# A minibinder against a DUF2288 domain-containing protein

The target is a DUF2288 domain-containing protein from Pseudomonadota.

Target sequence: MTNDDKKTNDIDALRANINNEAAQINWKELERLFAGGWLIYVSSDKNLLDVAIAFTLDNKAEVSQWLTSGEVTKVSVEQAKQWHEQNTVFWSTVVKPWVLIQPLKDSNEDTEQNKSIH

Starting binder sequence: SPSPLERILAEIELARYILLGMKKKDALKNFKKYKKKFYRLVKENGLEESAIEDALKEVEELINAQ

In silico complex, binder last:
């Protein structure tokens, strides 16, 4: 087994483990974690599992870039207010001690093209 | 639920990522601001500054190794 094959197999196993821990959860159930400061927002443009893997493996370059750009960041008060009002649903996964959350893709993406048809 | 110390240590780890994304000179400047914040949090939670000194030293060493 080459080093590249072993690395791929290790990442696949980690991805499977993280995927098994992923869950859908609404904002109401996340409020205590927000109050504790444990929530990390992940942009809808990112793959949640890839972000969780990068944190787990301490991939400094990727994690630093995302935190700097704001694609990954601690949940803000403004986000929390919006999500409280909407009771938004998220994919979530744990990378101790953090809980990473990503809004479900807007199911209205198909209907966003419809908003201009009013 | 994590203790106050565990929470502060986790925040230091996030700050580490942010700082390592900066050039060394900027990272050292911003590290001073982060240290003030973390020592304040330590005091607010009734902890001794020594509780986080090793973690902060490690962050500084990583910045300096850039």
């Amino acid at each position: 087994m080459t080093n590249d094959d072993k690395k791929t197999n290790d990442i696949d196993a980690l991805r499977a483990n993280i995927n098994n821990e992923a869950a859908q959860i609404n904002w109401k159930e996340l409020e205590r974690l927000f109050a504790g400061g444990w929530l990390i927002y992940v942009s809808s443009d990112k793959n949640l599992l890839d972000v969780a893997i990068a944190f787990t493996l301490d991939n400094k370059a990727e994690v630093s870039q995302w935190l700097t750009s704001g694609e990954v960041t601690k949940v803000s008060v403004e986000q929390a207010k919006q999500w409280h009002e909407q009771n938004t649903v998220f994919w979530s996964t744990v990378v101790k001690p953090w809980v990473l959350i990503q809004p479900l893709k807007d199911s209205n993406e198909d209907t966003e093209q419809n908003k201009s048809i009013h | 639920s994590p203790s106050p110390l565990e929470r502060i240590l986790a925040e230091i780890e996030l700050a580490r990522y942010i700082l390592l994304g900066m050039k060394k000179k900027d990272a050292l400047k911003n590290f001073k601001k982060y240290k003030k914040k973390f020592y304040r949090l330590v005091k607010e939670n009734g902890l001794e500054e020594s509780a986080i000194e090793d973690a902060l030293k490690e962050v500084e060493e990583l910045i300096n190794a850039q």

Every structure and binding outcome here is a computed prediction, with no measurement behind it.

## Trial 1: L14A

The starting design is the first incumbent, the best design so far. Its L14, in helix 1, rests against target K74 and W98, and this swap trims it to alanine. The variant is predicted to associate far less readily than the incumbent. No reliable bound arrangement emerges, which suggests that a methyl group is too small to supply the nonpolar contact needed here.

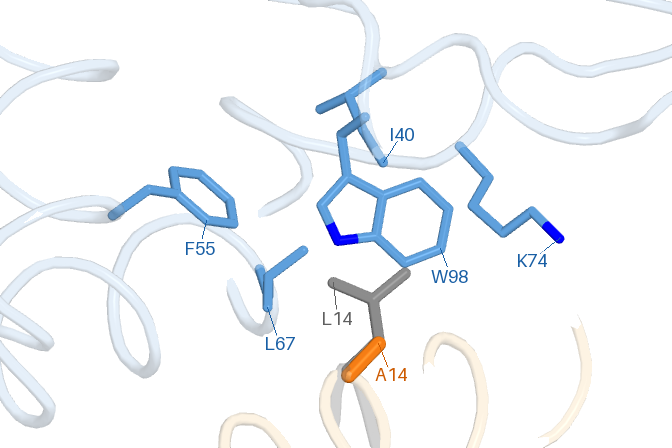
L14A laid onto the earlier pose near target I40, F55, L67, K74 and W98, with the old side chain gray, the new one orange and target residues blue. Here and below, any dashes link polar atoms that lie close in one sampled model; only those that persist from model to model count as bonds in the text.

## Trial 2: L14V

The same binder leucine, lying against target K74 and W98, becomes valine. In terms of predicted binding, L14V is a long step backward from the incumbent. The binder's placement is again uncertain. Valine is hydrophobic, but it probably lacks the reach, and its branching close to the backbone suits a helix less well.

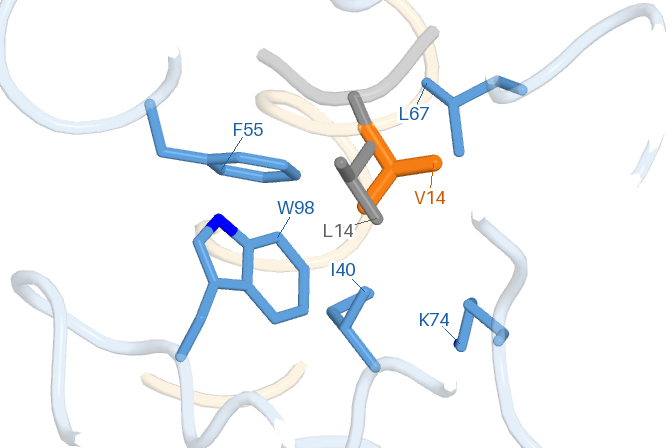
L14V with target I40, F55, L67, K74 and W98.

## Trial 3: E11G

Binder E11, in helix 1, lies along target K74 and forms a salt bridge with it. The likely effect of E11G is that binding gets much weaker. The complex cannot be modelled with confidence. Glycine removes the negative charge facing the lysine and tends to loosen a helix, and either could contribute.

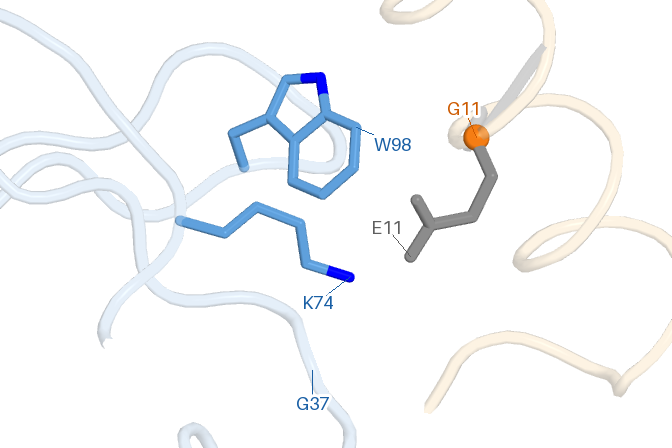
E11G laid onto the earlier pose, with target G37, K74 and W98.

## Trial 4: A10V

Binder A10, in helix 1, sits against target P97 and W98. Carrying A10V, the design is probably a far weaker binder than the incumbent. It finds no dependable position on the target. A branched side chain may fit poorly where the helix passes close to these rings.

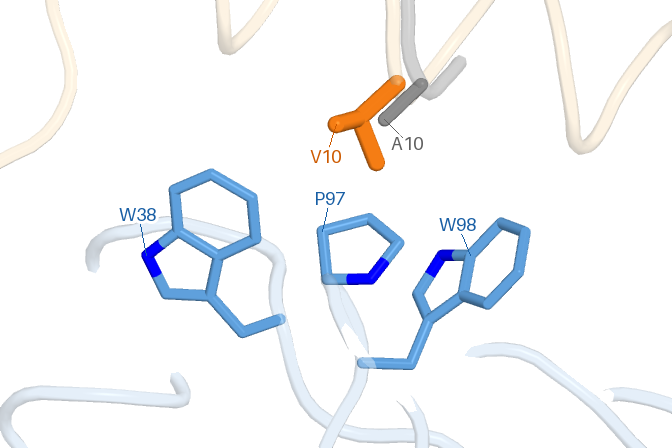
A10V with target W38, P97 and W98.

## Trial 5: L20N

Binder L20, further along helix 1, leans on target K60 and is swapped for asparagine. By the model's reckoning, the variant is a weaker binder than the incumbent. N20 still touches K60, so the contacts alone do not explain the loss. Leucine's shape may better match the hydrocarbon stem of the lysine.

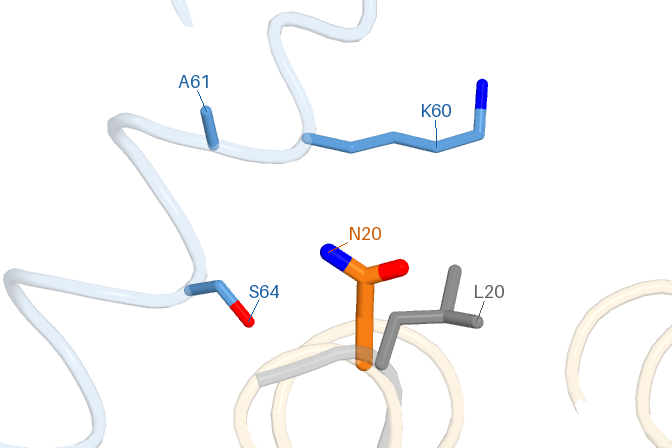
L20N with target K60, A61 and S64.

## Trial 6: L14W

Binder L14, in contact with target K74 and W98, is exchanged for tryptophan. The variant is predicted to associate more readily than the incumbent, and takes its place. W14 keeps both partners and also reaches target I40, F55, L67 and T73, while binder Y17 loses touch with L67. The indole appears to fill a largely nonpolar hollow that leucine only partly occupies, consistent with the losses for alanine and valine.

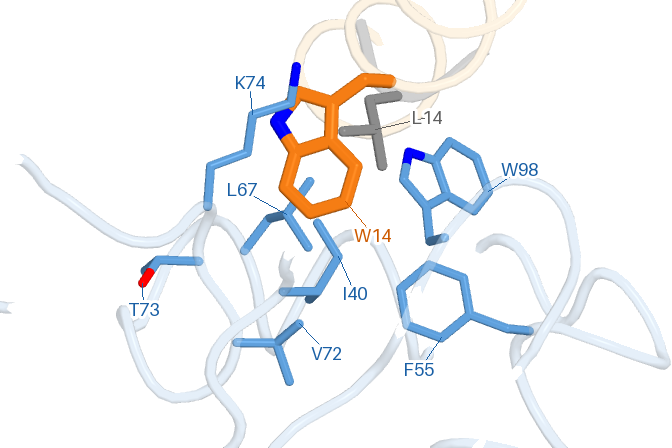
L14W with target I40, F55, L67, V72, T73, K74 and W98.

## Trial 7: E11R

In the new incumbent, binder E11 still forms its salt bridge with target K74. This swap reverses its charge. In terms of computed binding, E11R is a major step backward, and the model yields no trustworthy complex. Arginine probably repels the lysine. Since it also suits a helix well, the result points to charge as an important factor here.

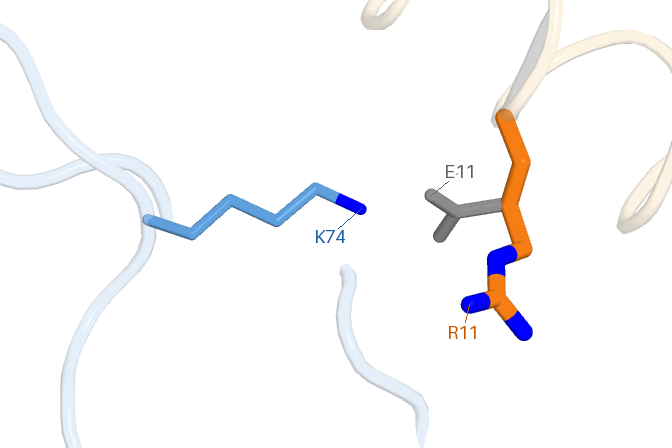
E11R laid onto the earlier pose, with target K74.

## Trial 8: A10S

Binder A10 now rests against target W38, and the swap adds a hydroxyl group to it. The likely effect of A10S is that binding gets much weaker. S10 keeps the W38 contact and even forms a hydrogen bond to the backbone of target G36. That bond may not repay the cost of taking a polar group out of water, and serine is a poorer helix former than alanine.

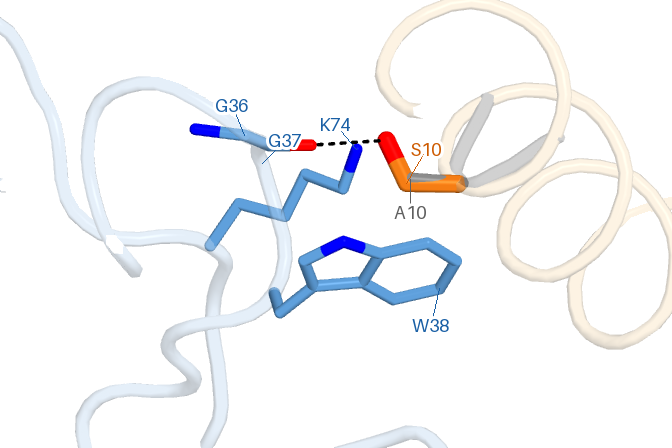
A10S, with the old binder laid onto the new pose, beside target G36, G37, W38 and K74.

## Trial 9: A10G

Here binder A10 gives up the methyl group that meets target W38. Carrying A10G, the design is probably a weaker binder than the incumbent. G10 no longer meets W38 and only grazes target P97 and W98. The methyl seems to provide both a snug contact and support for the helix.

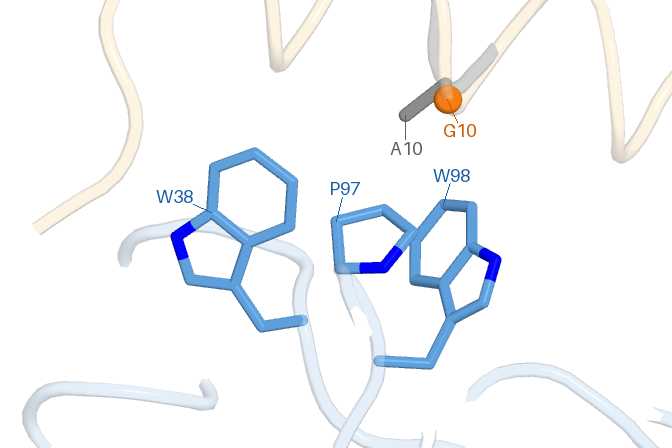
A10G with target W38, P97 and W98.

## Trial 10: E11D

Binder E11, the salt-bridge partner of target K74, is shortened to aspartate. By the model's reckoning, the variant is about as good a binder as the incumbent, which stays. D11 makes only marginal contact with K74. Elsewhere, binder Y17 gains target W98 and binder W14 loses target T73. Set beside glycine and arginine, this suggests that a negative charge near the lysine matters more than a close salt bridge.

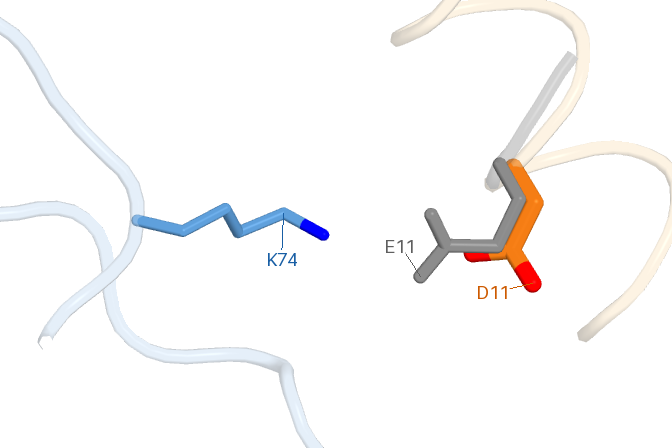
E11D with target K74.

## Trial 11: W14M

Binder W14, nestled among target I40, F55, L67, T73, K74 and W98, becomes methionine. The variant is predicted to associate about as readily as the incumbent, so tryptophan is retained. M14 touches only L67 and W98, and binder Y17 regains L67. An aromatic ring thus seems dispensable: a long, flexible nonpolar chain may reach far enough, with the tyrosine making up some of the lost contact.

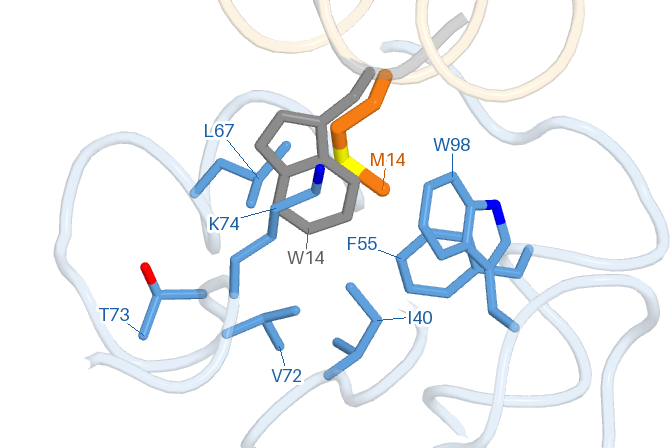
W14M with target I40, F55, L67, V72, T73, K74 and W98.

## Trial 12: R16Q

Binder R16, in helix 1, forms a salt bridge with target D58 but also lies near the positive charge of target K60. In terms of predicted binding, R16Q is a step backward from the incumbent. Q16 rests against K60 without the salt bridge. Binder Y17 also loses its hydrogen bond to D58, while the backbone of binder G21 gains one to target S64. Engaging D58 appears to be worth more than relieving repulsion from K60.

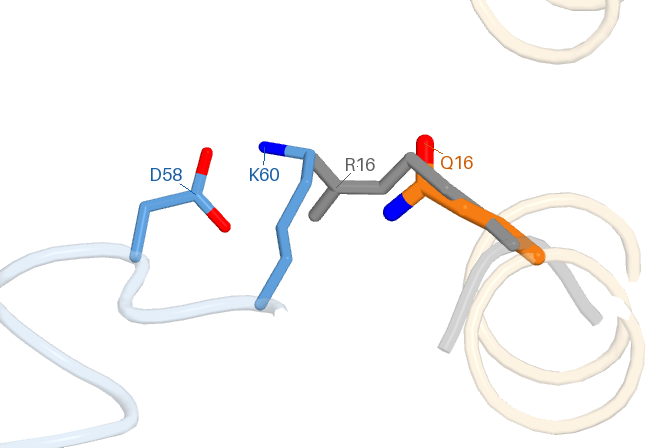
R16Q with target D58 and K60.

## Trial 13: I18Y

Binder I18, in helix 1, only brushes target L67 in the incumbent. The likely effect of I18Y is that binding gets weaker. Y18 makes the same faint contact, so the larger ring adds no apparent grip. The contacts do not reveal why it does worse.

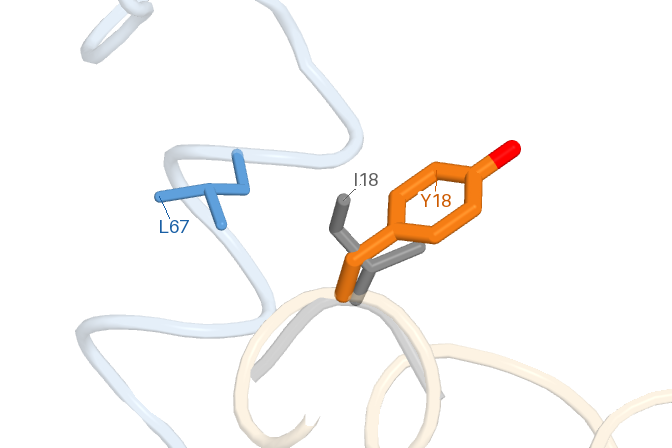
I18Y with target L67.

## Trial 14: L9K

Binder L9 belongs to helix 1 but has no consistent partner on the target. Carrying L9K, the design is probably a stronger binder than the incumbent, and it becomes the new one. K9 has no consistent partner either, so the contacts leave the gain unexplained. Lysine might suit an exposed position better, or pair with the binder's own nearby glutamates.

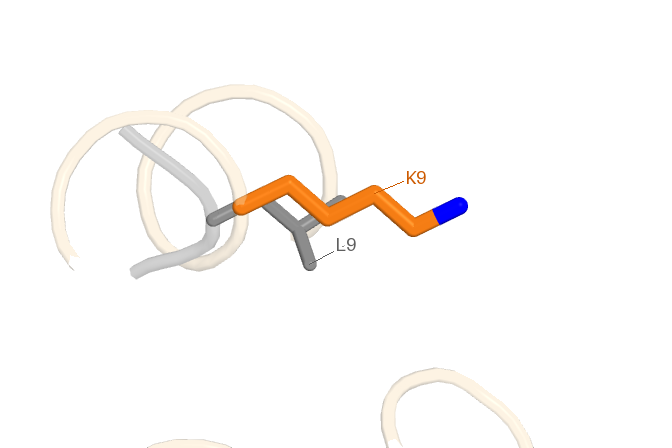
L9K, with no target residue close enough to be drawn.

## Trial 15: E61D

Binder E61, in helix 3, makes no lasting contact with the target and is shortened to aspartate. By the model's reckoning, the variant is about as good a binder as the incumbent, and the swap is not kept. D61 also stays clear of the target. Keeping the charge at a position outside the interface plausibly changes little.

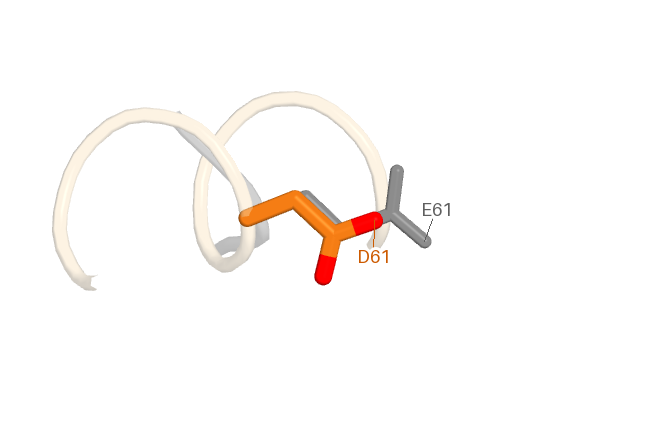
E61D, with no target residue near enough to be drawn.

## Trial 16: A10I

In the current incumbent, binder A10 touches target W38 and W98. The A10I variant is predicted to associate less readily. I10 keeps both contacts and adds target P97, so touching more of the target is no guarantee of a gain. Branching near the backbone may be awkward here, although size alone cannot be the explanation: the smaller valine suffers a heavier loss, albeit in the starting design.

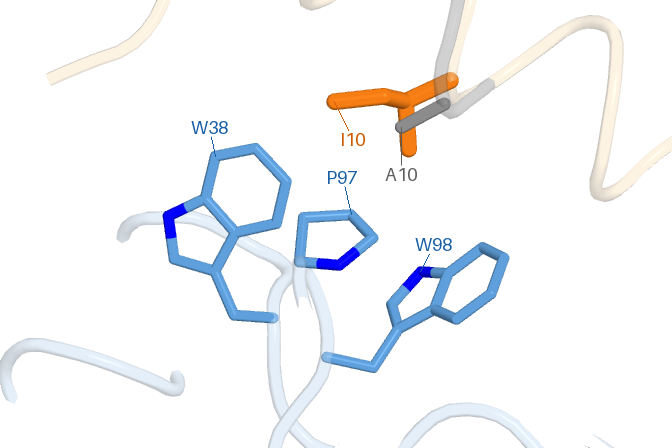
A10I with target W38, P97 and W98.

## Trial 17: L20M

Binder L20, lying against target K60, is exchanged for methionine. In terms of predicted binding, L20M is a large step backward from the incumbent. M20 still meets K60, and the contacts do not account for so great a drop. With both asparagine and methionine losing ground, the position may depend on leucine's particular shape as well as its nonpolar character.

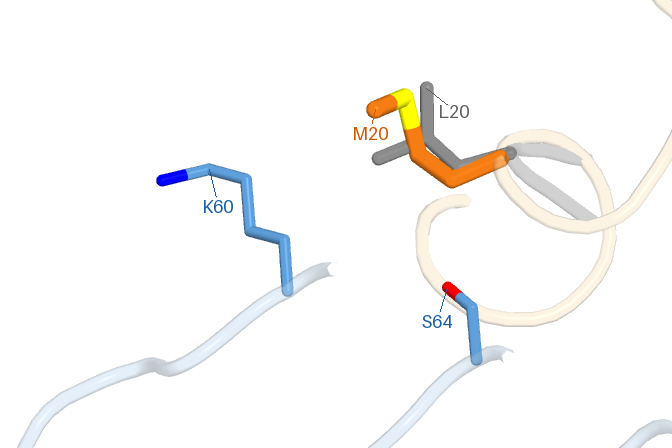
L20M with target K60 and S64.

## Trial 18: E13R

Binder E13, in helix 1, has no regular contact with the target. The likely effect of E13R is that binding gets stronger, and the variant becomes the incumbent. R13 forms a hydrogen bond to the backbone of target F55 and lies against target W98. Binder R16 now also touches target K60, and the backbone of binder G21 bonds to target S64, while binder A10 loses W98. Arginine's length and hydrogen-bond donors probably let it use a surface that glutamate cannot. Removing a negative charge near target D58 may also help.

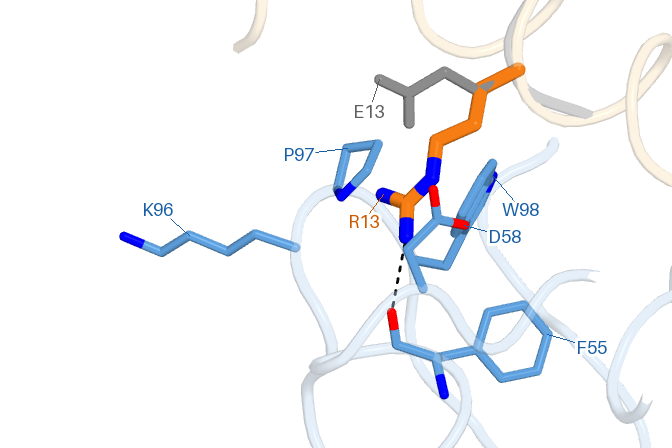
E13R with target F55, D58, K96, P97 and W98.

## The final design: L9K/E13R/L14W

The best design overall carries L9K/E13R/L14W. It is predicted to bind far better than the starting design, and its interface is modelled with confidence.

Final binder sequence: SPSPLERIKAEIRWARYILLGMKKKDALKNFKKYKKKFYRLVKENGLEESAIEDALKEVEELINAQ

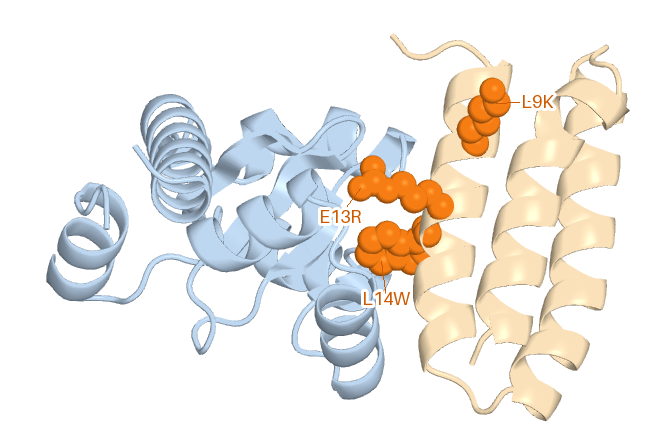
The whole final complex, with the target pale blue, the binder pale orange and the side chains that differ from the start as orange spheres.

## What this target wants from a binder

The predictions favor an interface carried mainly by binder helix 1, with a large nonpolar side chain at position 14. Tryptophan there spans the hollow around target I40, F55, L67 and W98, and methionine does about as well. Beside it, binder Y17 covers target F55, K60, V63, L67 and W98 and makes hydrogen bonds to D58 and S64. It is never swapped, so its importance is inferred from contacts alone. The same holds for binder P2 and R7 against target W38, R7's bond to the backbone of target G36, and binder L62 against target K60.

Around this core, the predictions favor an acidic residue at binder position 11 facing target K74, arginine at 16 facing target D58, and arginine at 13 reaching target W98 and the backbone of F55. They prefer alanine at binder position 10, against target W38, and leucine at 20, against target K60. Lysine is favored over leucine at binder position 9, without any steady contact to explain it.

The predictions argue against short side chains at binder position 14, glycine or a positive charge at 11, glutamine at 16 and tyrosine at 18. Even modest changes are disfavored at 10 and 20, where every replacement tried is predicted to weaken binding, including those that add a contact or a hydrogen bond.